# Mutating a nanobody against Bacillus subtilis TsaB

The target is the tRNA threonylcarbamoyladenosine biosynthesis protein TsaB from Bacillus subtilis.

Target sequence: MTILAIDTSNYTLGIALLREDTVIAEYITYLKKNHSVRAMPAVHSLLNDCDMAPQDLSKIVVAKGPGSYTGVRIGVTLAKTLAWSLDIPISAVSSLETLAANGRHFDGLISPIFDARRGQVYTGLYQYKNGLLEQVVPDQNVMLADWLEMLKEKDRPVLFLGHDTSLHKQMIEDVLGTKGFIGTAAQHNPRPSELAFLGKEKEAADVHGLVPDYLRLAEAEAKWIESQK

Starting nanobody (VHH), numbered sequentially along the chain: EVQLVESGGGLVQPGGSLTLSCAASGFTGIIEYMAWYRQAPGKKRELVAGVSDFGFTIYMDSVKGRFTISRDNAKNSVYLQMNSLRAEDTAVYYCAAPEESGGGIGLKYWGQGTLVTVSS

Computed backbone of the complex, before any changes:
């Protein structure tokens, strides 16, 4: 069983190949570049480096958002294209859950965050239990201040992940003090290898029914993105 | 009613070229994905090339560098430019597209096919 994982949901471009239970290749960049011109060449390059053809793939796993509208759509469209062409199953995983997976070995709660402007974040709450990532609070768009007060009441260590944590560091420290932890630089890129593992056991999605999960978009931003089609 | 109609097949010498066309009708919007498949006598139908509405393309290894898939969204048409044709490219070529909504994995709509014969 060979799984291709694709994450284009934000500035991070992530591609991974999982053969059985082994990550045989992983490619991650964090660049302000157009994923629509980079993603498929990256997939081809990674397959070639592993002496594989697309026909060797057994399953596609894709990050479904939240994230930038265009970025999420690029990854979902690429995954659907491959699934249709190769007649193989596809599954989708939350972009927040994927990022939360980087909190492996942290003894506490994991809060992946993407900035949503105006004091808001996209986030959720996760933990590792018996080596498995479990959702404690569902993914949502929420005022960061309200989210942090809820976390303060739990009185547990909380690890915050994502590049946008830099925008919110001061408030996290002010509310949670020594219970609030910010991930290291290496933990802020969602890992497509973790995406592959999370999607490995998920049921195959209906390819037609697979749509990006945007949670919430600003109306003007959504209208602008639609006009670029 | 959705229809896919292929054209452009014929007899050609090895090393020659052909352009296949597929016109789609009955779809309500832009078709997300269109593909060419082929079936040689006694063989299974196989993917030749596919293209998405974003322009993502995929090719079989045996045709890469020789065949080019393209599409015209305004006409809901897909094309296959076949160059440097070989005897093993002899097959009936089919245009295919997925269901517009619902359904499972796979392609629902198929044309009747156009025959390509490569012989000296």
């Amino acid at each position: 069983m060979t799984i291709l994982a694709i994450d284009t949901s934000n500035y991070t471009l992530g591609i991974a190949l999982l053969r059985e239970d082994t990550v045989i290749a992983e490619y991650i960049t964090y660049l302000k570049k157009n994923h629509s011109v980079r993603a498929m060449p990256a997939v081809h390059s990674l397959l070639n480096d592993c002496d594989m053809a697309p026909q060797d793939l057994s399953k596609i796993v894709v990050a479904k958002g939240p994230g930038s509208y265009t970025g999420v759509r690029i990854g979902v469209t690429l995954a659907k294209t491959l699934a249709w062409s190769l007649d193989i199953p596809i599954s989708a995983v939350s972009s927040l859950e994927t990022l939360a997976a980087n909190g492996r070995h942290f003894d506490g709660l994991i809060s992946p965050i993407f900035d949503a402007r105006r004091g808001q974040v996209y986030t959720g709450l996760y933990q590792y239990k018996n080596g498995l990532l479990e959702q404690v609070v569902p993914d949502q768009n929420v005022m960061l201040a309200d989210w942090l007060e809820m976390l303060k009441e739990k009185d547990r260590p909380v690890l915050f992940l994502g590049h946008d944590t830099s925008l919110h560091k001061q408030m996290i420290e002010d509310v949670l003090g020594t219970k609030g932890f910010i991930g290291t630089a290496a933990q802020h890129n969602p890992r497509p290898s973790e995406l592959a593992f999370l999607g490995k056991e998920k049921e195959a999605a209906d390819v037609h029914g697979l749509v990006p999960d945007y949670l919430r978009l600003a109306e003007a931003e959504a209208k602008w993105i639609e006009s670029q089609k | 009613e959705v229809q896919l109609v292929e054209s452009g097949g014929g007899l050609v010498q090895p090393g020659g070229s052909l352009t296949l066309s597929c016109a789609a009708s009955g779809f309500t919007g832009i078709i997300e994905y269109m593909a060419w498949y082929r079936q040689a006598p006694g063989k299974k139908r196989e993917l030749v090339a596919g293209v998405s509405d974003f322009g993502f393309t995929i090719y079989m290894d045996s045709v890469k560098g020789r065949f080019t898939i393209s599409r015209d969204n305004a006409k809901n048409s897909v094309y296959l430019q076949m160059n440097s044709l070989r005897a093993e490219d002899t097959a009936v070529y089919y245009c295919a597209a997925p269901e517009e909504s619902g359904g499972g994995i796979g392609l629902k709509y198929w044309g009747q096919g156009t025959l390509v014969t490569v012989s000296s």

All structures and binding outcomes described here are computed predictions, not measurements.

## The CDR loops around target W84 and S85

The first step combines Y33→L, S52→T and I58→Y in the nanobody, and these mutations are predicted to impair binding. In the starting design, binder Y33 in CDR1 lies against target T81, W84 and S85 and hydrogen-bonds to S85. In CDR2, S52 meets target T81, while I58 covers target P54, S85 and L86. Leucine cannot supply the tyrosine's hydrogen bond, a possible cause, but the mutant has no reliable pose in which to check.

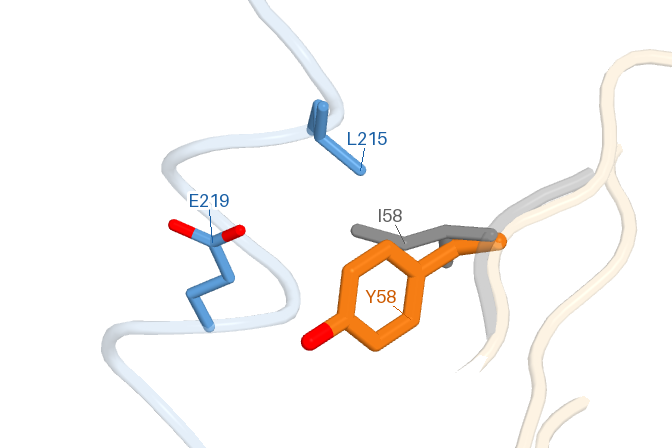
I58→Y near target L215 and E219, with the old binder overlaid on the new pose, the old side chain gray, the new one orange and target residues blue. In every panel, a dashed line is a polar contact in that particular model; only those that persist from model to model count as bonds in the text.

With F54→R, I105→V and G106→V installed, the nanobody is expected to bind less well than the starting design. Binder F54 rests on target R73, I74 and T77, so an arginine would bring like charges together. In CDR3, I105 contacts target P89 and V207, and G106 grazes target W84 and D87. Repulsion is plausible, but the mutant's placement is uncertain and either valine could contribute.

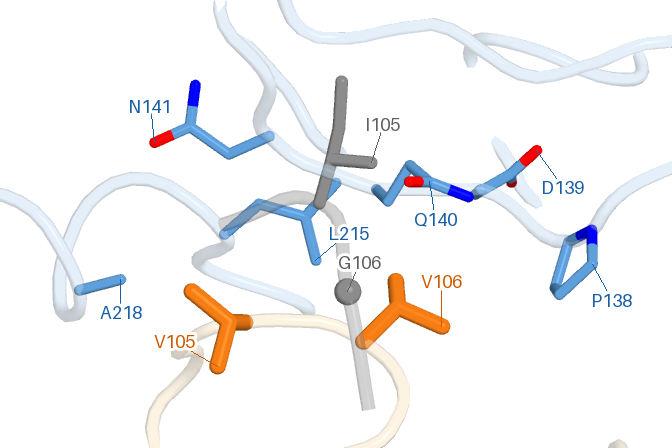
I105→V and G106→V in an overlay on the new pose, near target P138 to N141, L215 and A218.

For the binder carrying P98→S, predicted association is on par with the starting design, which is kept. Serine at this CDR3 position touches target W84, as proline does. The pose shifts: binder E32 loses its salt bridge to target K80 and binder Y33 its hydrogen bond to target S85, while binder Y33, A35 and F54 gain contacts with target K80, W84 and S36, respectively. Gains and losses may roughly cancel.

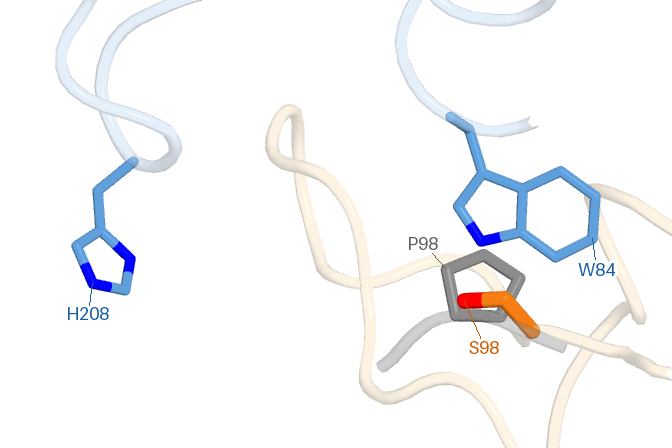
P98→S beside target W84 and H208.

Together, E32→K, T57→Y and G103→W appear to weaken modelled binding. Binder E32 pairs with target K80 and leans on target W84, and lysine would turn that charge attraction into repulsion. Binder T57 only brushes target M40 and H44, as binder G103 does target D206, and large rings may not fit there. Without a dependable pose, these explanations cannot be separated.

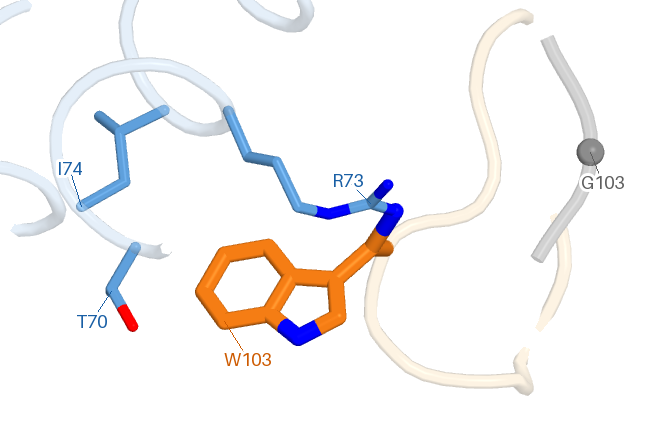
G103→W in an overlay on the new pose, near target T70, R73 and I74.

## CDR2, CDR3 and the target helix from R73 to L86

With F54→L, I58→T and G103→N installed, the nanobody is predicted to be a far superior binder, and it becomes the best design so far. Binder L54 keeps hold of target R73 and T77 but leaves I74. Binder T58 trades contact with target P54 and L86 for a hydrogen bond to S85. In CDR3, N103 just reaches target A204, and I105 loses target V207. The new hydrogen bond may help, but no mutation can be credited individually.

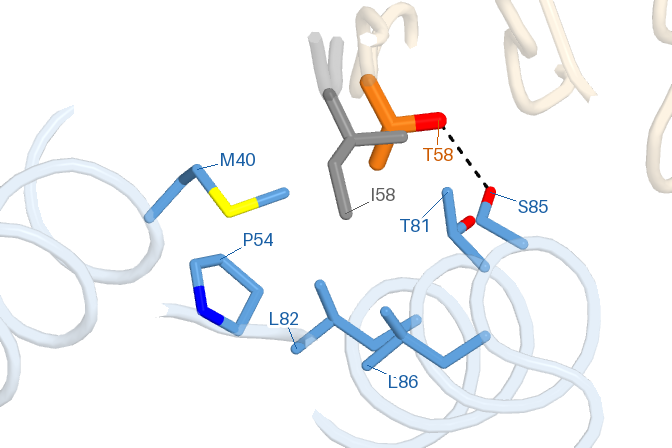
I58→T among target M40, P54, T81, L82, S85 and L86.

For the binder carrying T58→I, P98→G and N103→Y, computed association is strongly disfavored relative to the best design so far. Restoring isoleucine removes the hydroxyl that bonds to target S85. Glycine removes the proline ring from target W84 and may loosen CDR3, while tyrosine adds bulk near target A204. These are inferences from the old contacts, since the mutant cannot be placed reliably.

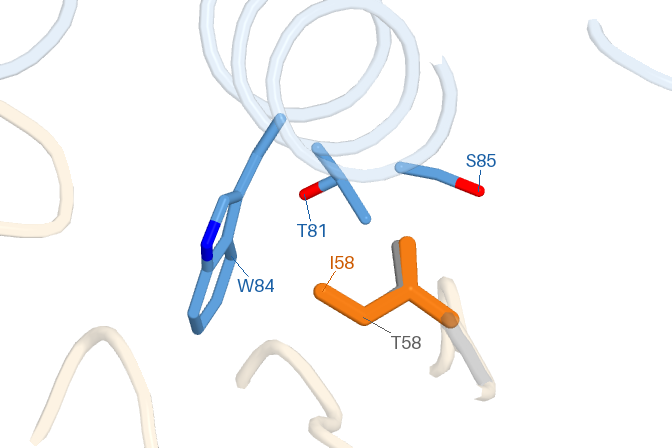
T58→I in an overlay on the new pose, near target T81, W84 and S85.

The pair P98→V and I105→Y is predicted to impair binding severely. Binder P98 sits against target W84 and binder I105 against target P89. Both replacements can make nonpolar contacts, yet no trustworthy pose emerges, suggesting that shape or loop conformation matters here beyond hydrophobicity.

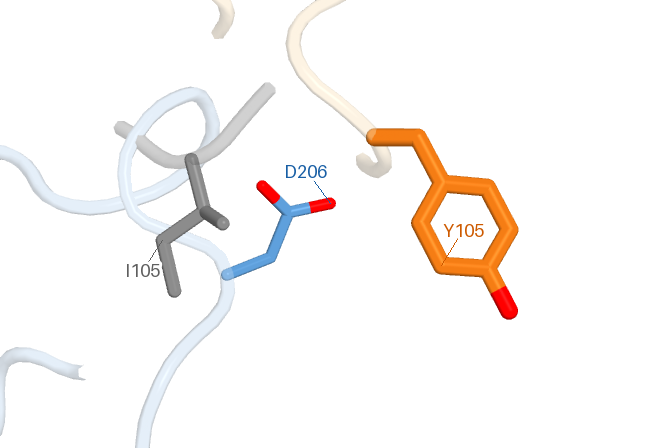
I105→Y in an overlay on the new pose, near target D206.

With E32→V and T58→F installed, the nanobody is expected to bind far better, and both mutations are carried forward. Binder V32 stays on target W84 but gives up the salt bridge to target K80. Binder F58 gives up threonine's hydrogen bond and spreads across target P54, L82, S85 and L86. Neither polar interaction is therefore essential in this combination. Covering a largely nonpolar patch with a ring probably helps, although valine's share is unknown.

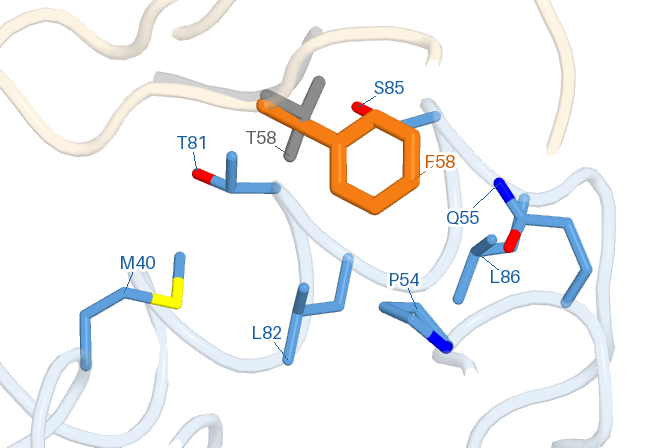
T58→F among target P54, Q55, T81, L82, S85 and L86.

## The aromatic contacts of CDR1 and CDR2

For the binder carrying Y33→I, P98→W and G102→V, predicted association falls far below the best design so far. Isoleucine lacks the ring and hydroxyl that binder Y33 presents to target T81, W84 and S85. Tryptophan may crowd target W84 where proline fits, and valine restricts a flexible glycine position near target G209. The new pose is too uncertain to show which matters.

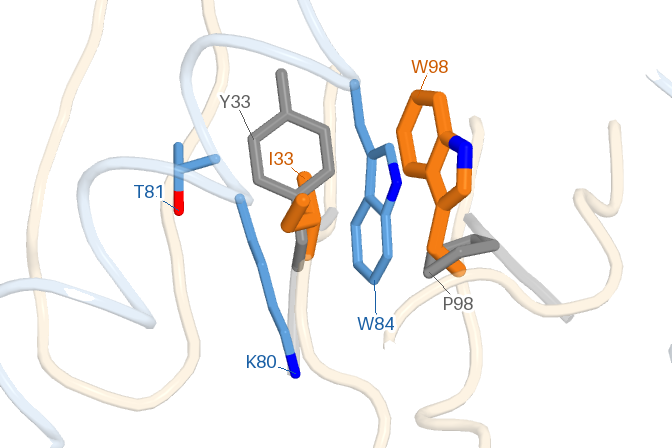
Y33→I and P98→W in an overlay on the new pose, near target K80, T81 and W84.

The combination of F56→L, N103→V and I105→N appears to weaken modelled binding greatly. Binder F56 spans target S36, M40, I74, T77, L78 and T81, whereas binder N103 and I105 now make only glancing contacts. Leucine may be too small to cover that broad surface, but this step neither isolates it nor yields a credible pose.

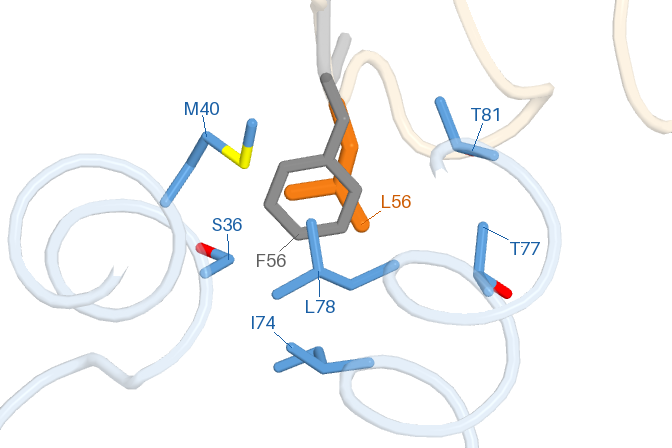
F56→L among target S36, M40, I74, T77, L78 and T81.

With V32→F and Y33→S installed, the nanobody is predicted to be an inferior binder. Binder F32 reaches target K80 and V207 as well as W84, while binder S33 retains target T81 and W84 but loses S85 and its hydrogen bond. The pose shifts, and binder Y37 bonds to the backbone of target S85. Meanwhile binder L54 leaves target R73 and I74, and binder F56 leaves target M40. The added contacts seemingly fail to repay these losses.

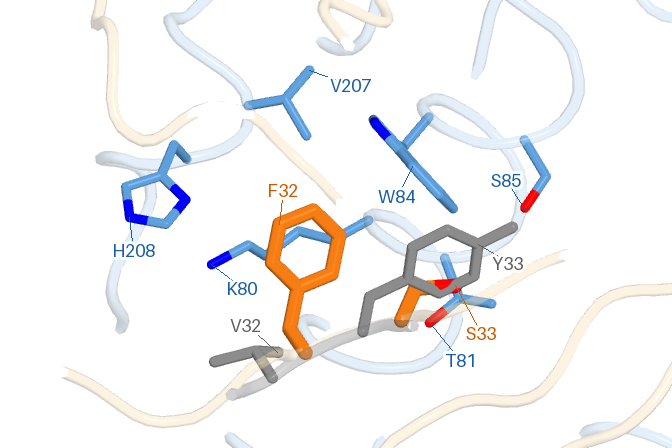
V32→F and Y33→S beside target K80, T81, W84, S85, V207 and H208.

For the binder carrying L54→A, F56→E and G102→Y, computed association is heavily disfavored. Alanine shortens the side chain lying on target R73, I74 and T77, and glutamate would put a charge against nonpolar target M40 and L78. Both could undermine CDR2 packing, though the pose is unresolved and the tyrosine near target G209 may also contribute.

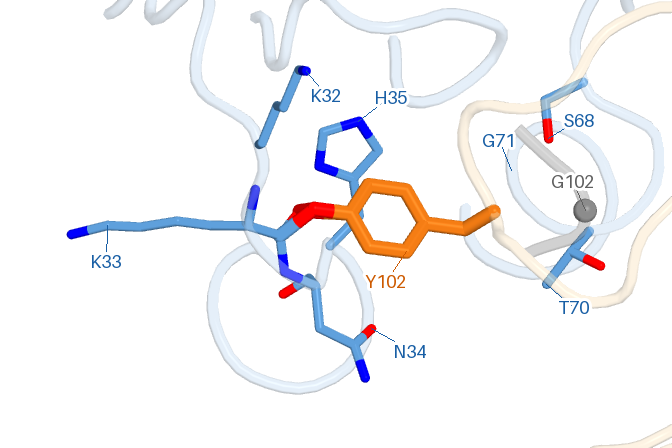
G102→Y in an overlay on the new pose, near target K32 to H35, S68, T70 and G71.

## Around target R73 and W84

Introducing D53→R, N103→S and L107→V is predicted to impair binding sharply. Binder D53 forms a salt bridge with target R73, so arginine would replace an attraction with a repulsion. Valine also shortens binder L107, which rests on target W84, while binder N103 has only a faint contact with target V207 to lose. Charge reversal is a likely cause, with no reliable pose to confirm it.

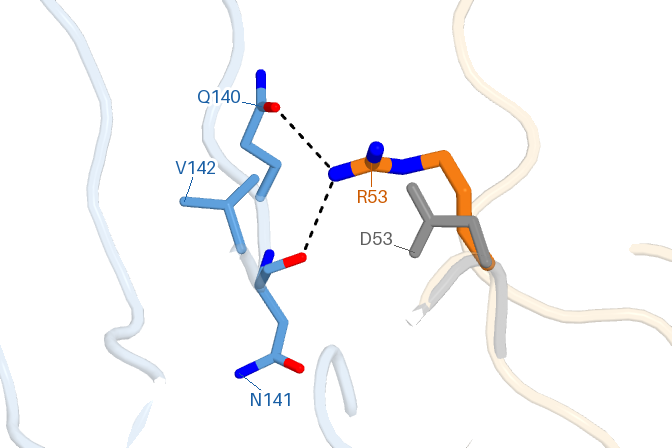
D53→R in an overlay on the new pose, near target Q140, N141 and V142.

With V32→I and L54→H installed, the nanobody is expected to be a much poorer binder. Binder I32 still meets target W84, but binder H54 keeps only target T77, losing R73 and I74. The salt bridge from binder D53 to target R73 disappears, as does the contact of binder F56 with target S36. Binder N103 gains hydrogen bonds to target W84, H208 and G209, apparently without compensating. The more polar histidine may be unsettling CDR2.

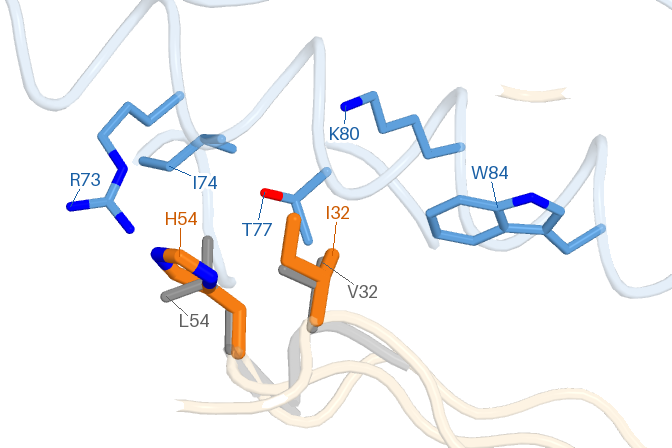
V32→I and L54→H with target R73, I74, T77, K80 and W84.

For the binder carrying P98→V alone, predicted association is strongly disfavored relative to the best design so far. Valine touches target W84 and H208, binder E100 gains a salt bridge to target K80, and binder G106 forms a backbone hydrogen bond with target H208. However, binder F56 loses target M40 and binder L107 loses target W84. Since serine is tolerated in the starting design, the trouble may be valine's branched shape more than the absence of proline.

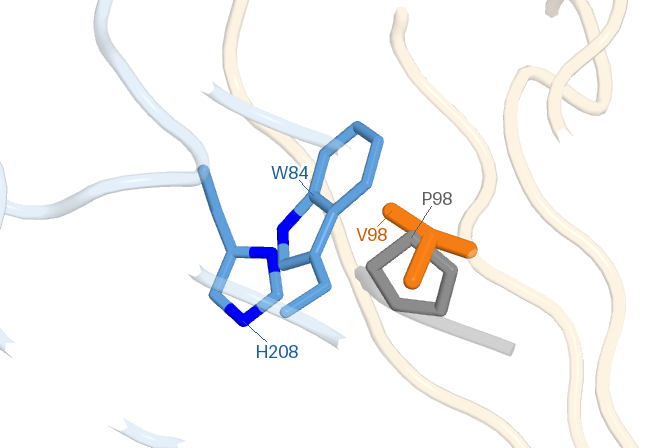
P98→V beside target W84 and H208.

## The interface edges at target P54 and H208

Together, S52→E, I105→H and G106→V appear to reduce modelled binding greatly. All the original residues touch lightly: binder S52 at target T77 and T81, binder I105 at target W84, D206 and H208, and binder G106 at target W84. Such slight contacts do not explain the loss, and the mutant's pose is unreliable. Lightly engaged positions may still lack room for larger side chains.

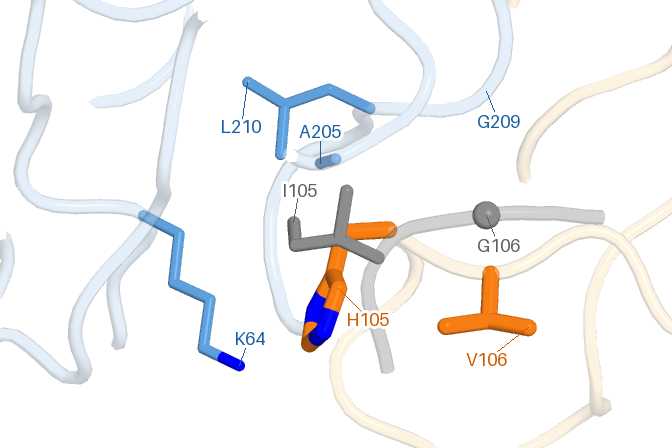
I105→H and G106→V in an overlay on the new pose, near target K64, A205, G209 and L210.

With Y33→L, F58→I and N103→S installed, the nanobody is predicted to be a far inferior binder. This step removes both rings that flank target S85, along with the tyrosine's hydrogen bond. The smaller aliphatic side chains probably cover the surrounding surface less well, although no convincing pose is available and the serine's effect is not isolated.

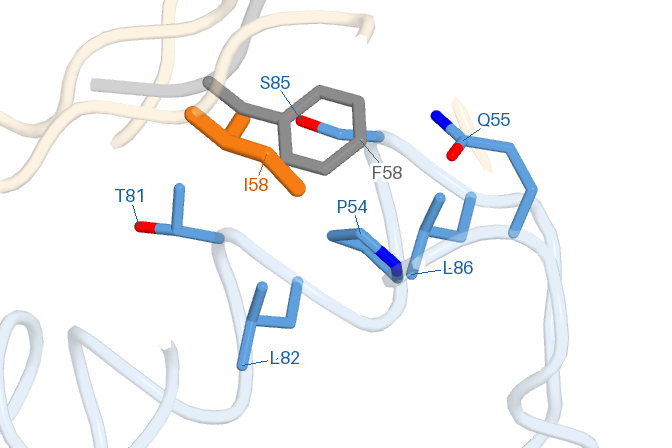
F58→I among target P54, Q55, T81, L82, S85 and L86.

For the binder carrying V32→Y and G106→Q, computed association is about level with the best design so far, and neither mutation is kept. Binder Y32 adds target H208 to its contact with W84, while binder Q106 skims target W84 and D87. The backbones of binder E99 and G102 gain hydrogen bonds to target H208 and D206. Binder L54, F56 and L107 lose target I74, M40 and W84, respectively, which may offset those gains.

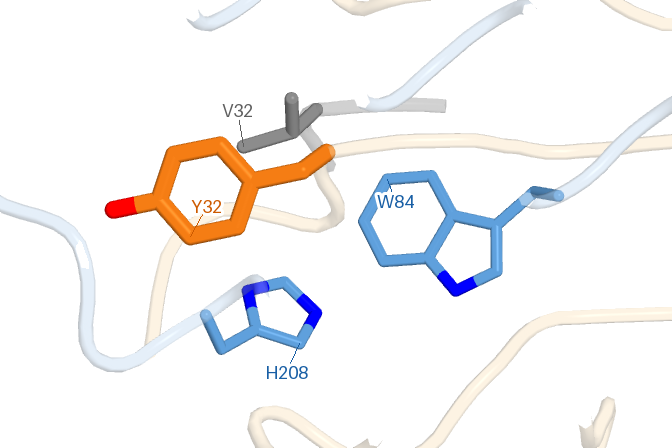
V32→Y beside target W84 and H208.

On its own, I105→N is predicted to improve binding slightly, and it is carried forward. Isoleucine grazes target W84, D206 and H208, and asparagine only D206 and H208. The contacts offer little explanation, though an amide may suit these polar neighbors better. The result also suggests that the earlier loss with F56→L, N103→V and I105→N comes from one or both of the other mutations.

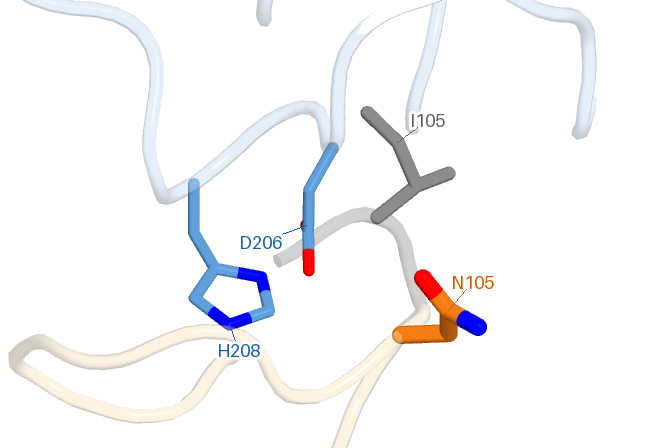
I105→N in an overlay on the new pose, near target D206 and H208.

## The whole interface

The best design overall carries E32→V, F54→L, I58→F, G103→N and I105→N. It is predicted to bind far better than the starting nanobody, and its interface is modelled with confidence.

Final sequence: EVQLVESGGGLVQPGGSLTLSCAASGFTGIIVYMAWYRQAPGKKRELVAGVSDLGFTFYMDSVKGRFTISRDNAKNSVYLQMNSLRAEDTAVYYCAAPEESGNGNGLKYWGQGTLVTVSS

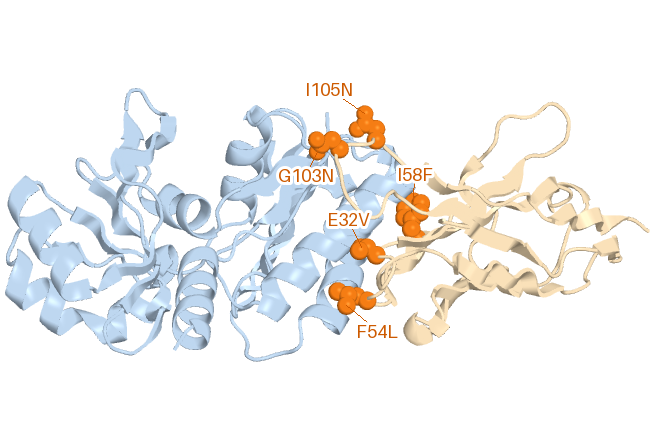
The final complex, with the target pale blue, the binder pale orange and side chains that differ from the start as orange spheres.

The predictions favor a binder that covers the target helix from R73 to L86 with nonpolar and aromatic side chains. At one end, acidic binder D53 pairs with target R73, and nonpolar binder L54 lies on target R73, I74 and T77. The ring of binder F56 covers target S36, M40, T77, L78 and T81, and that of binder F58 covers target P54, S85 and L86. Threonine is also workable at binder position 58, where it bonds to target S85.

Around target W84, the favored arrangement keeps binder Y33, with its hydrogen bond to target S85, together with binder V32, P98 and L107. Framework L47 also rests on target S85. At the polar edge, the backbone of binder G104 bonds to target D206 and H208, and asparagine is slightly preferred to isoleucine at binder position 105.

The predictions disfavor valine at binder position 98. They also disfavor designs that remove the rings of binder Y33, F56 or F58, reverse the charge of binder D53, or put a tiny or polar residue at binder position 54, though those lessons rest on combined mutations. New hydrogen bonds near target H208 bring no predicted gain when the CDR2 packing is weakened in exchange.